# Nanobody mutations against a Rathayibacter DUF222 protein

The target is a DUF222 domain-containing protein from Rathayibacter.

Target sequence: MGTIDACRLLADRVEALAASDPPPRALIRAVARDIAGIRGGFLGPLDLLSGGRNRIRGRGFAEPYDDDTRGQARHFAGVAGATLHLGGPLAHLLLRTVGGDAAGSADDRLTRRAVEWSRLLRRGRLPVGDAGEWIRREICDCG

Starting nanobody, numbered sequentially along the chain: QVQLQESGGGLVQAGGSLRLSCAASGNDISNDTVGWYRQAPGKEREFVAAINDRDNTLYADSVKGRFTISRDNAKNTVYLQMNSLKPEDTAVYYCASAESEYWGQGTQVTVSS

Co-folded model of the target and the binder:
């Protein structure tokens, strides 16, 4: 009570998007669009480079990932979306996202977890039905 | 209302250069991400280049090394310097903002052999 729990909202939205049991890449794309406003199609590069829109503004991230910006849900979702383009024309955008964060910063740590989350889903090691719970357990500030 | 106006197109010989301008009004490009797209006759609109508020850039592979995107915040304008132009670069060029869903008329670039 008292503060908006953006991390729980992120996890709840991921769980809702996963309810239809979509393929992993489709879930990740939907999360990027719904949470960070990253459009599909030819506008995707522009949106990814912009960093997206902060649609779930707030706190609730565990201390290693909290940086007081209230934009960590957008950061997580945007990085996850960018991972879909590894090996393509947007690969350097992902590298700039990682390389642009100060080493050891909250953004740097959250970026690494978002890449991990995406990888686990895409490789079948994290079922899409568990995608939201993973975020609650691994990223959010659980009381 | 964000308004973007493209200019600087024209007819140029292969190997030549042009500089396109995207003058913005109704927004401050220092806080925006602006990019260039192009559309050749009978083809889909394709991404060319973009620059964000931190001057990070992104280029399509087909133009990398030949085109340079830049911005001038004082003039509220984004530029596309196009060098080593090829006939394949012939298209109408459009600028776009991450905050806008509308396209203007664009500026025609024609590269002759």
């Amino acid at each position: 009570m008292g503060t908006i729990d953006a991390c729980r909202l992120l996890a709840d939205r991921v769980e809702a998007l996963a309810a239809s049991d979509p393929p992993p890449r489709a879930l990740i794309r939907a999360v990027a669009r719904d949470i960070a406003g990253i459009r599909g199609g030819f506008l995707g590069p522009l949106d990814l480079l912009s960093g997206g829109r902060n649609r779930i503004r707030g706190r609730g991230f565990a201390e290693p990932y909290d940086d007081d910006t209230r934009g960590q849900a957008r950061h997580f979702a945007g990085v996850a979306g960018a991972t879909l383009h590894l090996g393509g024309p947007l690969a350097h955008l992902l590298l700039r996202t990682v390389g642009g964060d100060a080493a050891g910063s909250a953004d740097d740590r959250l970026t690494r977890r978002a890449v991990e989350w995406s990888r686990l889903l895409r490789r079948g090691r994290l079922p899409v039905g568990d995608a939201g719970e993973w975020i609650r357990r691994e990223i959010c500030d659980c009381g | 209302q964000v308004q973007l106006q493209e200019s600087g197109g024209g007819l140029v010989q292969a190997g030549g250069s042009l500089r396109l301008s995207c003058a913005a009004s109704g927004n401050d490009i220092s806080n925006d991400t602006v990019g260039w797209y192009r559309q050749a006759p009978g083809k889909e609109r394709e991404f060319v280049a973009a620059i964000n508020d931190r001057d990070n850039t992104l280029y399509a592979d087909s133009v990398k090394g030949r085109f340079t995107i830049s911005r001038d915040n004082a003039k509220n304008t984004v530029y596309l310097q196009m060098n080593s132009l090829k006939p394949e670069d012939t298209a109408v060029y459009y600028c776009a903002s991450a905050e806008s869903e509308y396209w203007g008329q664009g500026t025609q670039v024609t590269v002759s052999s």

All structures and outcomes here are a model's predictions, plausible but untested by experiment.

## The CDR loops

What happens when the binder takes T33→F, Y59→L and A98→Y together?

Predicted binding is reduced. In the parent sequence, the best design so far, binder T33 rests against target L49 and S50, the backbone of A98 hydrogen-bonds to target R53, and Y59 has no consistent partner. The variant cannot be placed reliably. Rings replacing small side chains may crowd the interface, but no single mutation can be blamed.

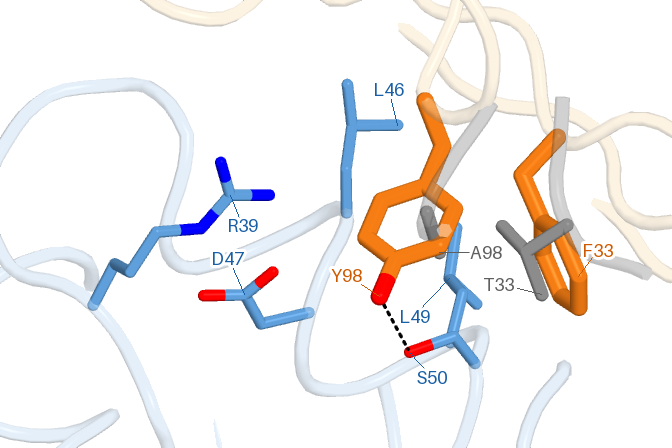
Binder A98→Y and T33→F near target R39, L46, L49 and S50, with old side chains gray, new ones orange and target residues blue. The close-ups each come from a single predicted structure, whose polar contacts are dashed; the text follows the consensus of the predictions, so the two can differ.

How does L58→R in the binder's CDR2 fare?

It comes out behind in the prediction. The leucine lies against target P45 and L90, whereas arginine leaves the binding arrangement uncertain. A charged group is probably a poor match for these nonpolar neighbors.

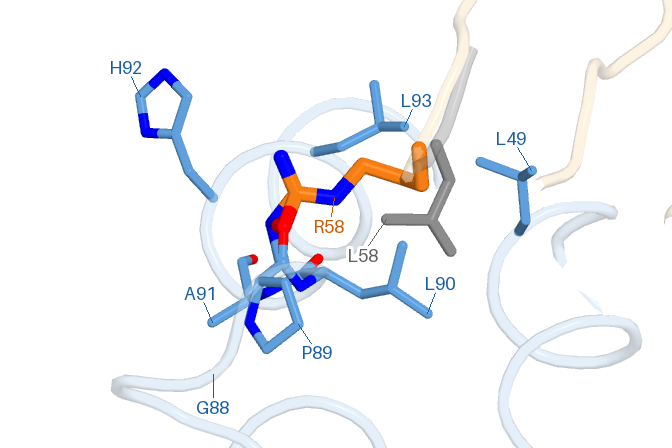
Binder L58→R near target L49, L90, H92 and L93.

What is the effect of A50→Y, also in CDR2?

Predicted affinity decreases. Binder A50 only grazes target L46 and L49, and the tyrosine variant has no dependable pose. The gap may be too small for a ring: light contact need not mean spare room.

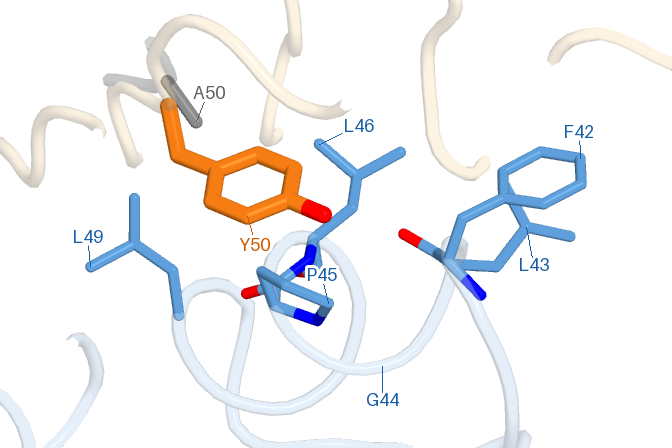
Binder A50→Y, overlaid on the parent pose, near target P45, L46 and L49.

Suppose the binder carries T33→S, S97→W and S100→W. What follows?

This variant is expected to be a weaker binder. Serine removes a methyl group beside target L49 and S50, while the tryptophans replace CDR3 serines that brush target L46 and R39, respectively. With no clear pose, lost packing and excess bulk both remain possible causes.

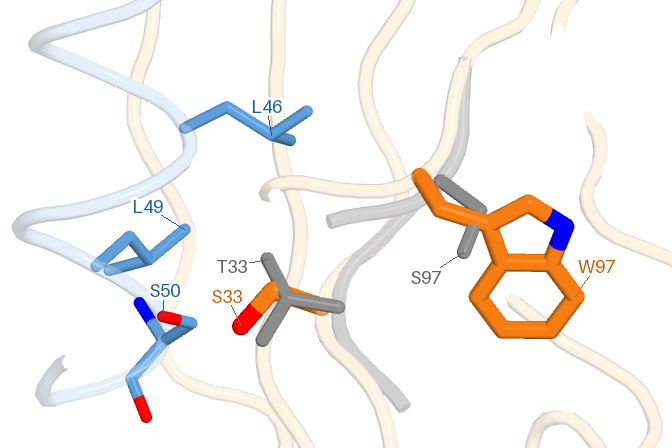
Binder T33→S and S97→W, overlaid on the parent pose, near target L46, L49 and S50.

How does the combination N56→K, L58→A and A96→D compare?

It is inferior by the score, so the starting design remains the parent sequence. Binder N56 lightly touches target L49 and R96, so lysine could meet a like charge. Alanine shortens the side chain lying on target P45 and L90, and aspartate brings a charge near target L46. Any of these might matter, and the variant's placement is uncertain.

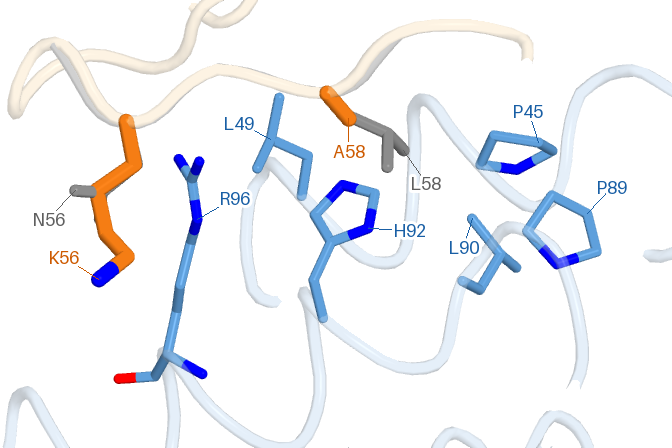
Binder L58→A and N56→K, overlaid on the parent pose, near target P45, L49, L90 and R96.

## Around target R39, F42, L43 and L46

What does A96→L do on its own in CDR3?

Predicted binding is improved, and the mutation is kept. Where alanine scarcely reaches target L46, leucine nestles against F42, L43 and L46, probably filling a hydrophobic hollow. Elsewhere, binder E101 gains a salt bridge to target R39, and binder L58 trades target P45 for L49 and L93. Binder T33 and W103 lose their packing against target S50 and L43, respectively.

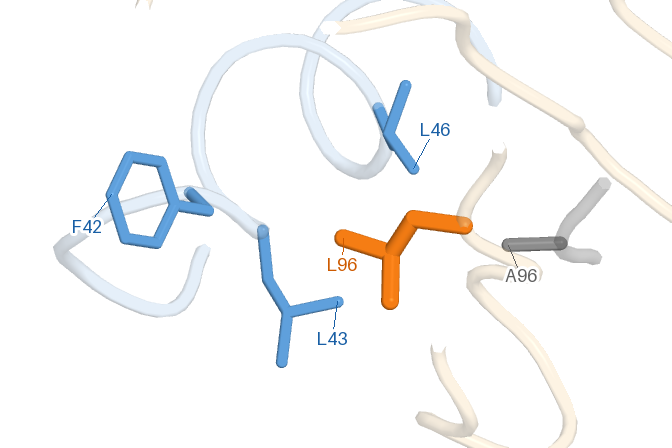
Binder A96→L beside target F42, L43 and L46.

From this new parent sequence, where do G35→Q, Y59→H and L96→P lead?

Predicted affinity decreases sharply. Before the change, binder G35 skims target L46, the Y59 backbone hydrogen-bonds to target H92, and binder L96 occupies the hydrophobic patch. Afterward, no trustworthy pose emerges. Proline removes the leucine side chain and may distort the backbone, though the other mutations could contribute.

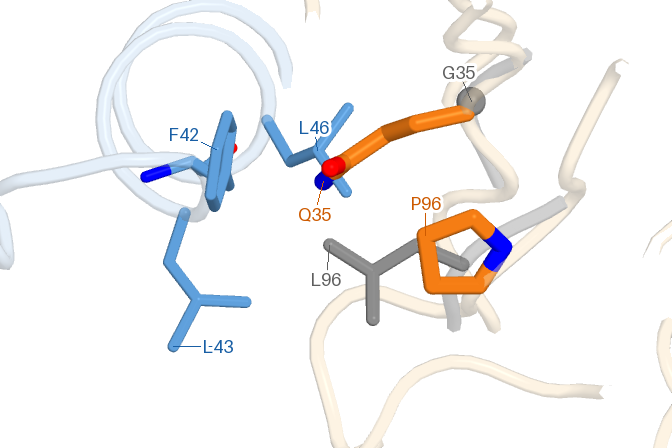
Binder L96→P and G35→Q, overlaid on the parent pose, near target F42, L43 and L46.

What about N56→R, T57→W and E101→G?

The variant comes out ahead in the prediction, and all three mutations carry forward. Binder positions 56 and 57 go from grazing target L49 and R96 to grazing only L49. Glycine gives up the glutamate's salt bridge to target R39 and its packing against R39 and L43, keeping just a faint touch on L43. These contacts do not explain the gain.

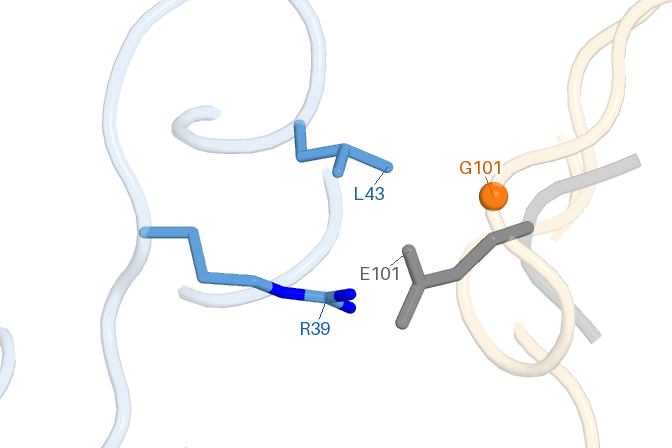
Binder E101→G near target R39 and L43.

How does the binder respond to L96→F?

Predicted binding is greatly reduced. Leucine fits against target F42, L43 and L46, but phenylalanine yields no reliable complex. Both are hydrophobic, which suggests that the rigid ring has an unsuitable size or shape.

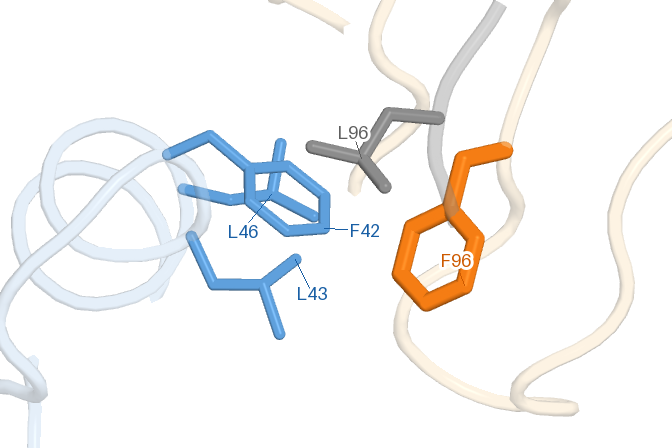
Binder L96→F beside target F42, L43 and L46.

And to L96→D?

This variant falls far behind in the prediction, so leucine stays. The model cannot settle on a pose, and burying a carboxylate among target F42, L43 and L46 would probably be costly. Taken together, the variants here point to a medium-sized aliphatic side chain.

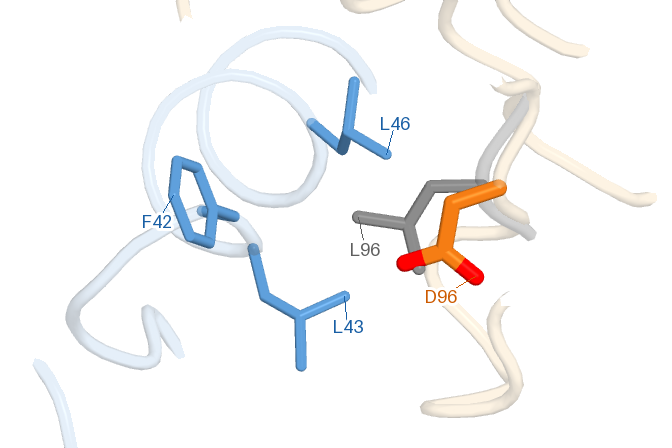
Binder L96→D, overlaid on the parent pose, beside target F42, L43 and L46.

What does V34→D in CDR1 change?

Predicted binding is essentially unchanged, and the parent sequence keeps valine. Either residue makes only glancing contact with target L46. Aspartate is presumably tolerated because this position contributes little to the interface.

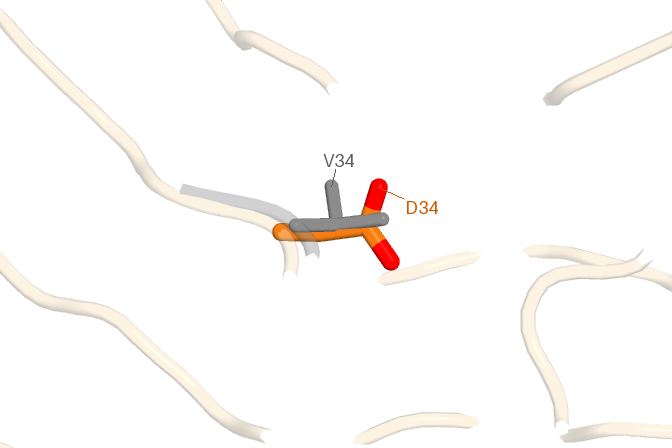
Binder V34→D, with no target residue close enough to be drawn.

## Around target L49 and L90 to T97

What is the result of L58→F in CDR2?

Predicted affinity increases, and F58 joins the parent sequence. Leucine contacts target L49 and L93; phenylalanine keeps both and extends to L90, H92 and R96. The backbone of binder Y59 also regains its hydrogen bond to target H92. This surface appears broad enough for a ring, unlike the hollow at binder position 96.

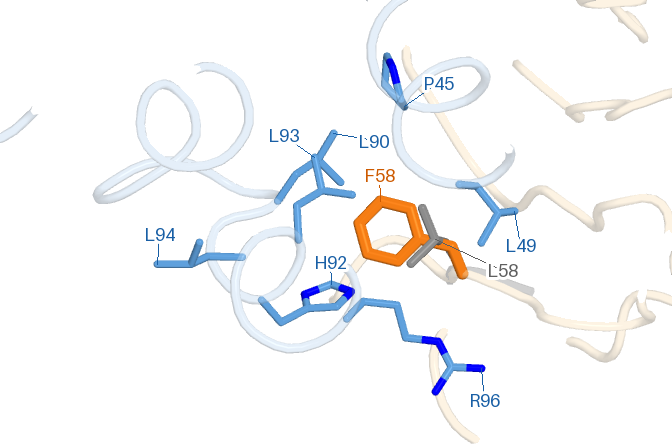
Binder L58→F among target L49, L90, H92, L93 and R96.

How does T33→H in CDR1 compare?

It is expected to make a much weaker binder, and threonine is retained. Binder T33 now sits against target L46 and L49, whereas histidine leans on S50. Binder F47 also loses target L90, F58 loses target R96, and Y59 loses its bond to target H92. The larger polar ring may push the binder out of register.

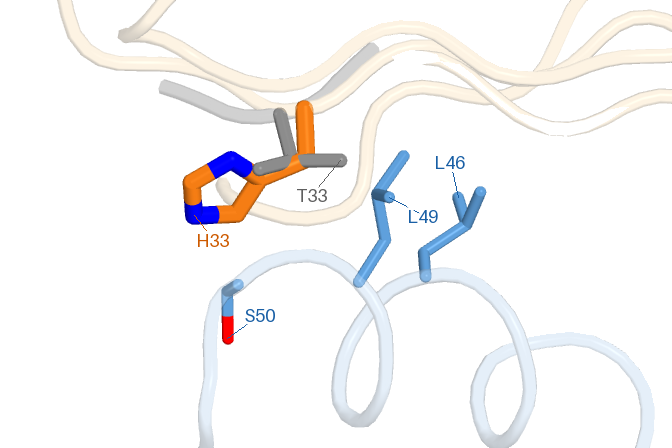
Binder T33→H near target L46, L49 and S50.

What happens with W57→T, which restores the binder's starting residue?

The variant is superior by the score and becomes the parent sequence. By this stage W57 lies against target R96 and hydrogen-bonds to it through the backbone, while threonine has no lasting contact. However, binder F47 gains target L49 and L93 while losing P45, and F58 reaches target T97. Binder T33 and N52 stop packing against target L49. Removing tryptophan may let F47 and F58 settle more favorably.

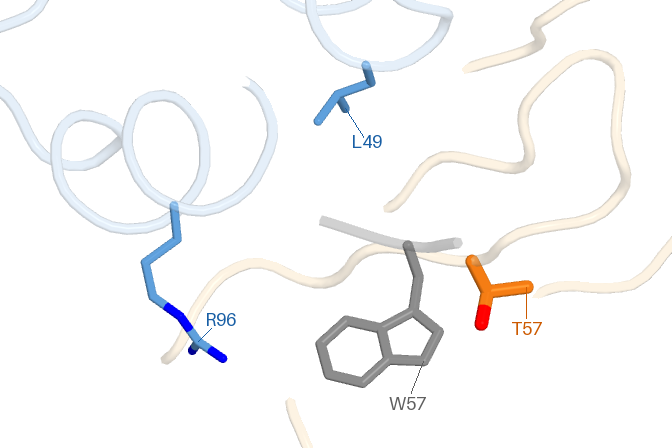
Binder W57→T near target L49 and R96.

How do N52→P, F58→E and A98→S fare together?

Predicted binding is reduced substantially, and none is kept. Proline loses the hydrogen bond from binder N52 to the target L49 backbone. Serine preserves alanine's backbone bond to target R39 and its contact with L46. Glutamate still lies against target L49 and L93, adding a hydrogen bond to H92 and a salt bridge to R96, and binder E99 pairs with target R53.

Meanwhile, binder F47 loses target L49 and L93, and binder R56 approaches the like-charged target R96. The new polar pairs apparently cannot offset these costs, although the mutations' separate effects are unknown.

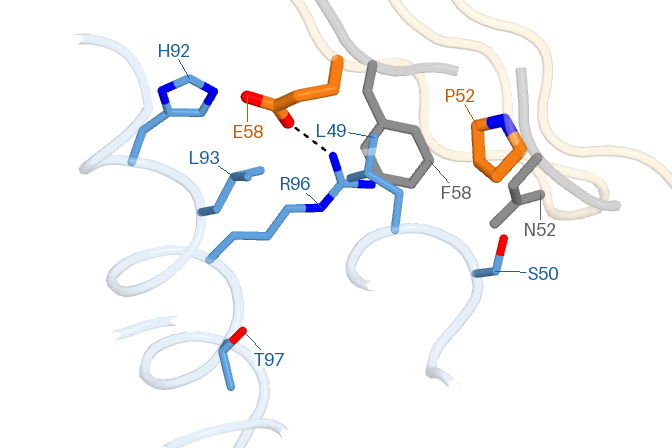
Binder F58→E and N52→P near target L49, H92, L93 and R96.

## The whole interface

The best design carries N56→R, L58→F, A96→L and E101→G, and comes out far ahead of the start in the prediction, with a confidently modelled interface.

Final sequence: QVQLQESGGGLVQAGGSLRLSCAASGNDISNDTVGWYRQAPGKEREFVAAINDRDRTFYADSVKGRFTISRDNAKNTVYLQMNSLKPEDTAVYYCLSAESGYWGQGTQVTVSS

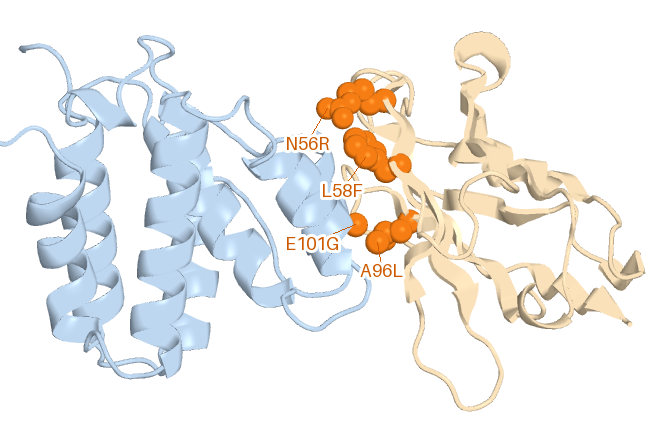
The final complex, with the target pale blue, the binder pale orange and side chains that differ from the start as orange spheres.

The predictions favor well-fitted hydrophobic coverage of two target patches. At target F42, L43 and L46, they favor leucine at binder position 96, with framework Y37, R45 and W103 gathered around target F42. At target L49, L90, L93 and T97, they favor an aromatic ring at binder position 58, alongside framework F47.

The favored design also keeps binder T33 and A98 small against target L46. Binder Y37 and N52 hydrogen-bond to the target backbone at F42 and L49, respectively, and the binder A98 backbone bonds to target R39. The individual value of these bonds, and of binder R56 and G101, is not established.

On the binder, the predictions argue against a ring or negative charge at 96, a charge at 58, and bulky residues at 33, 50 and, once F58 is present, 57. They give little reason to trade hydrophobic packing for salt bridges.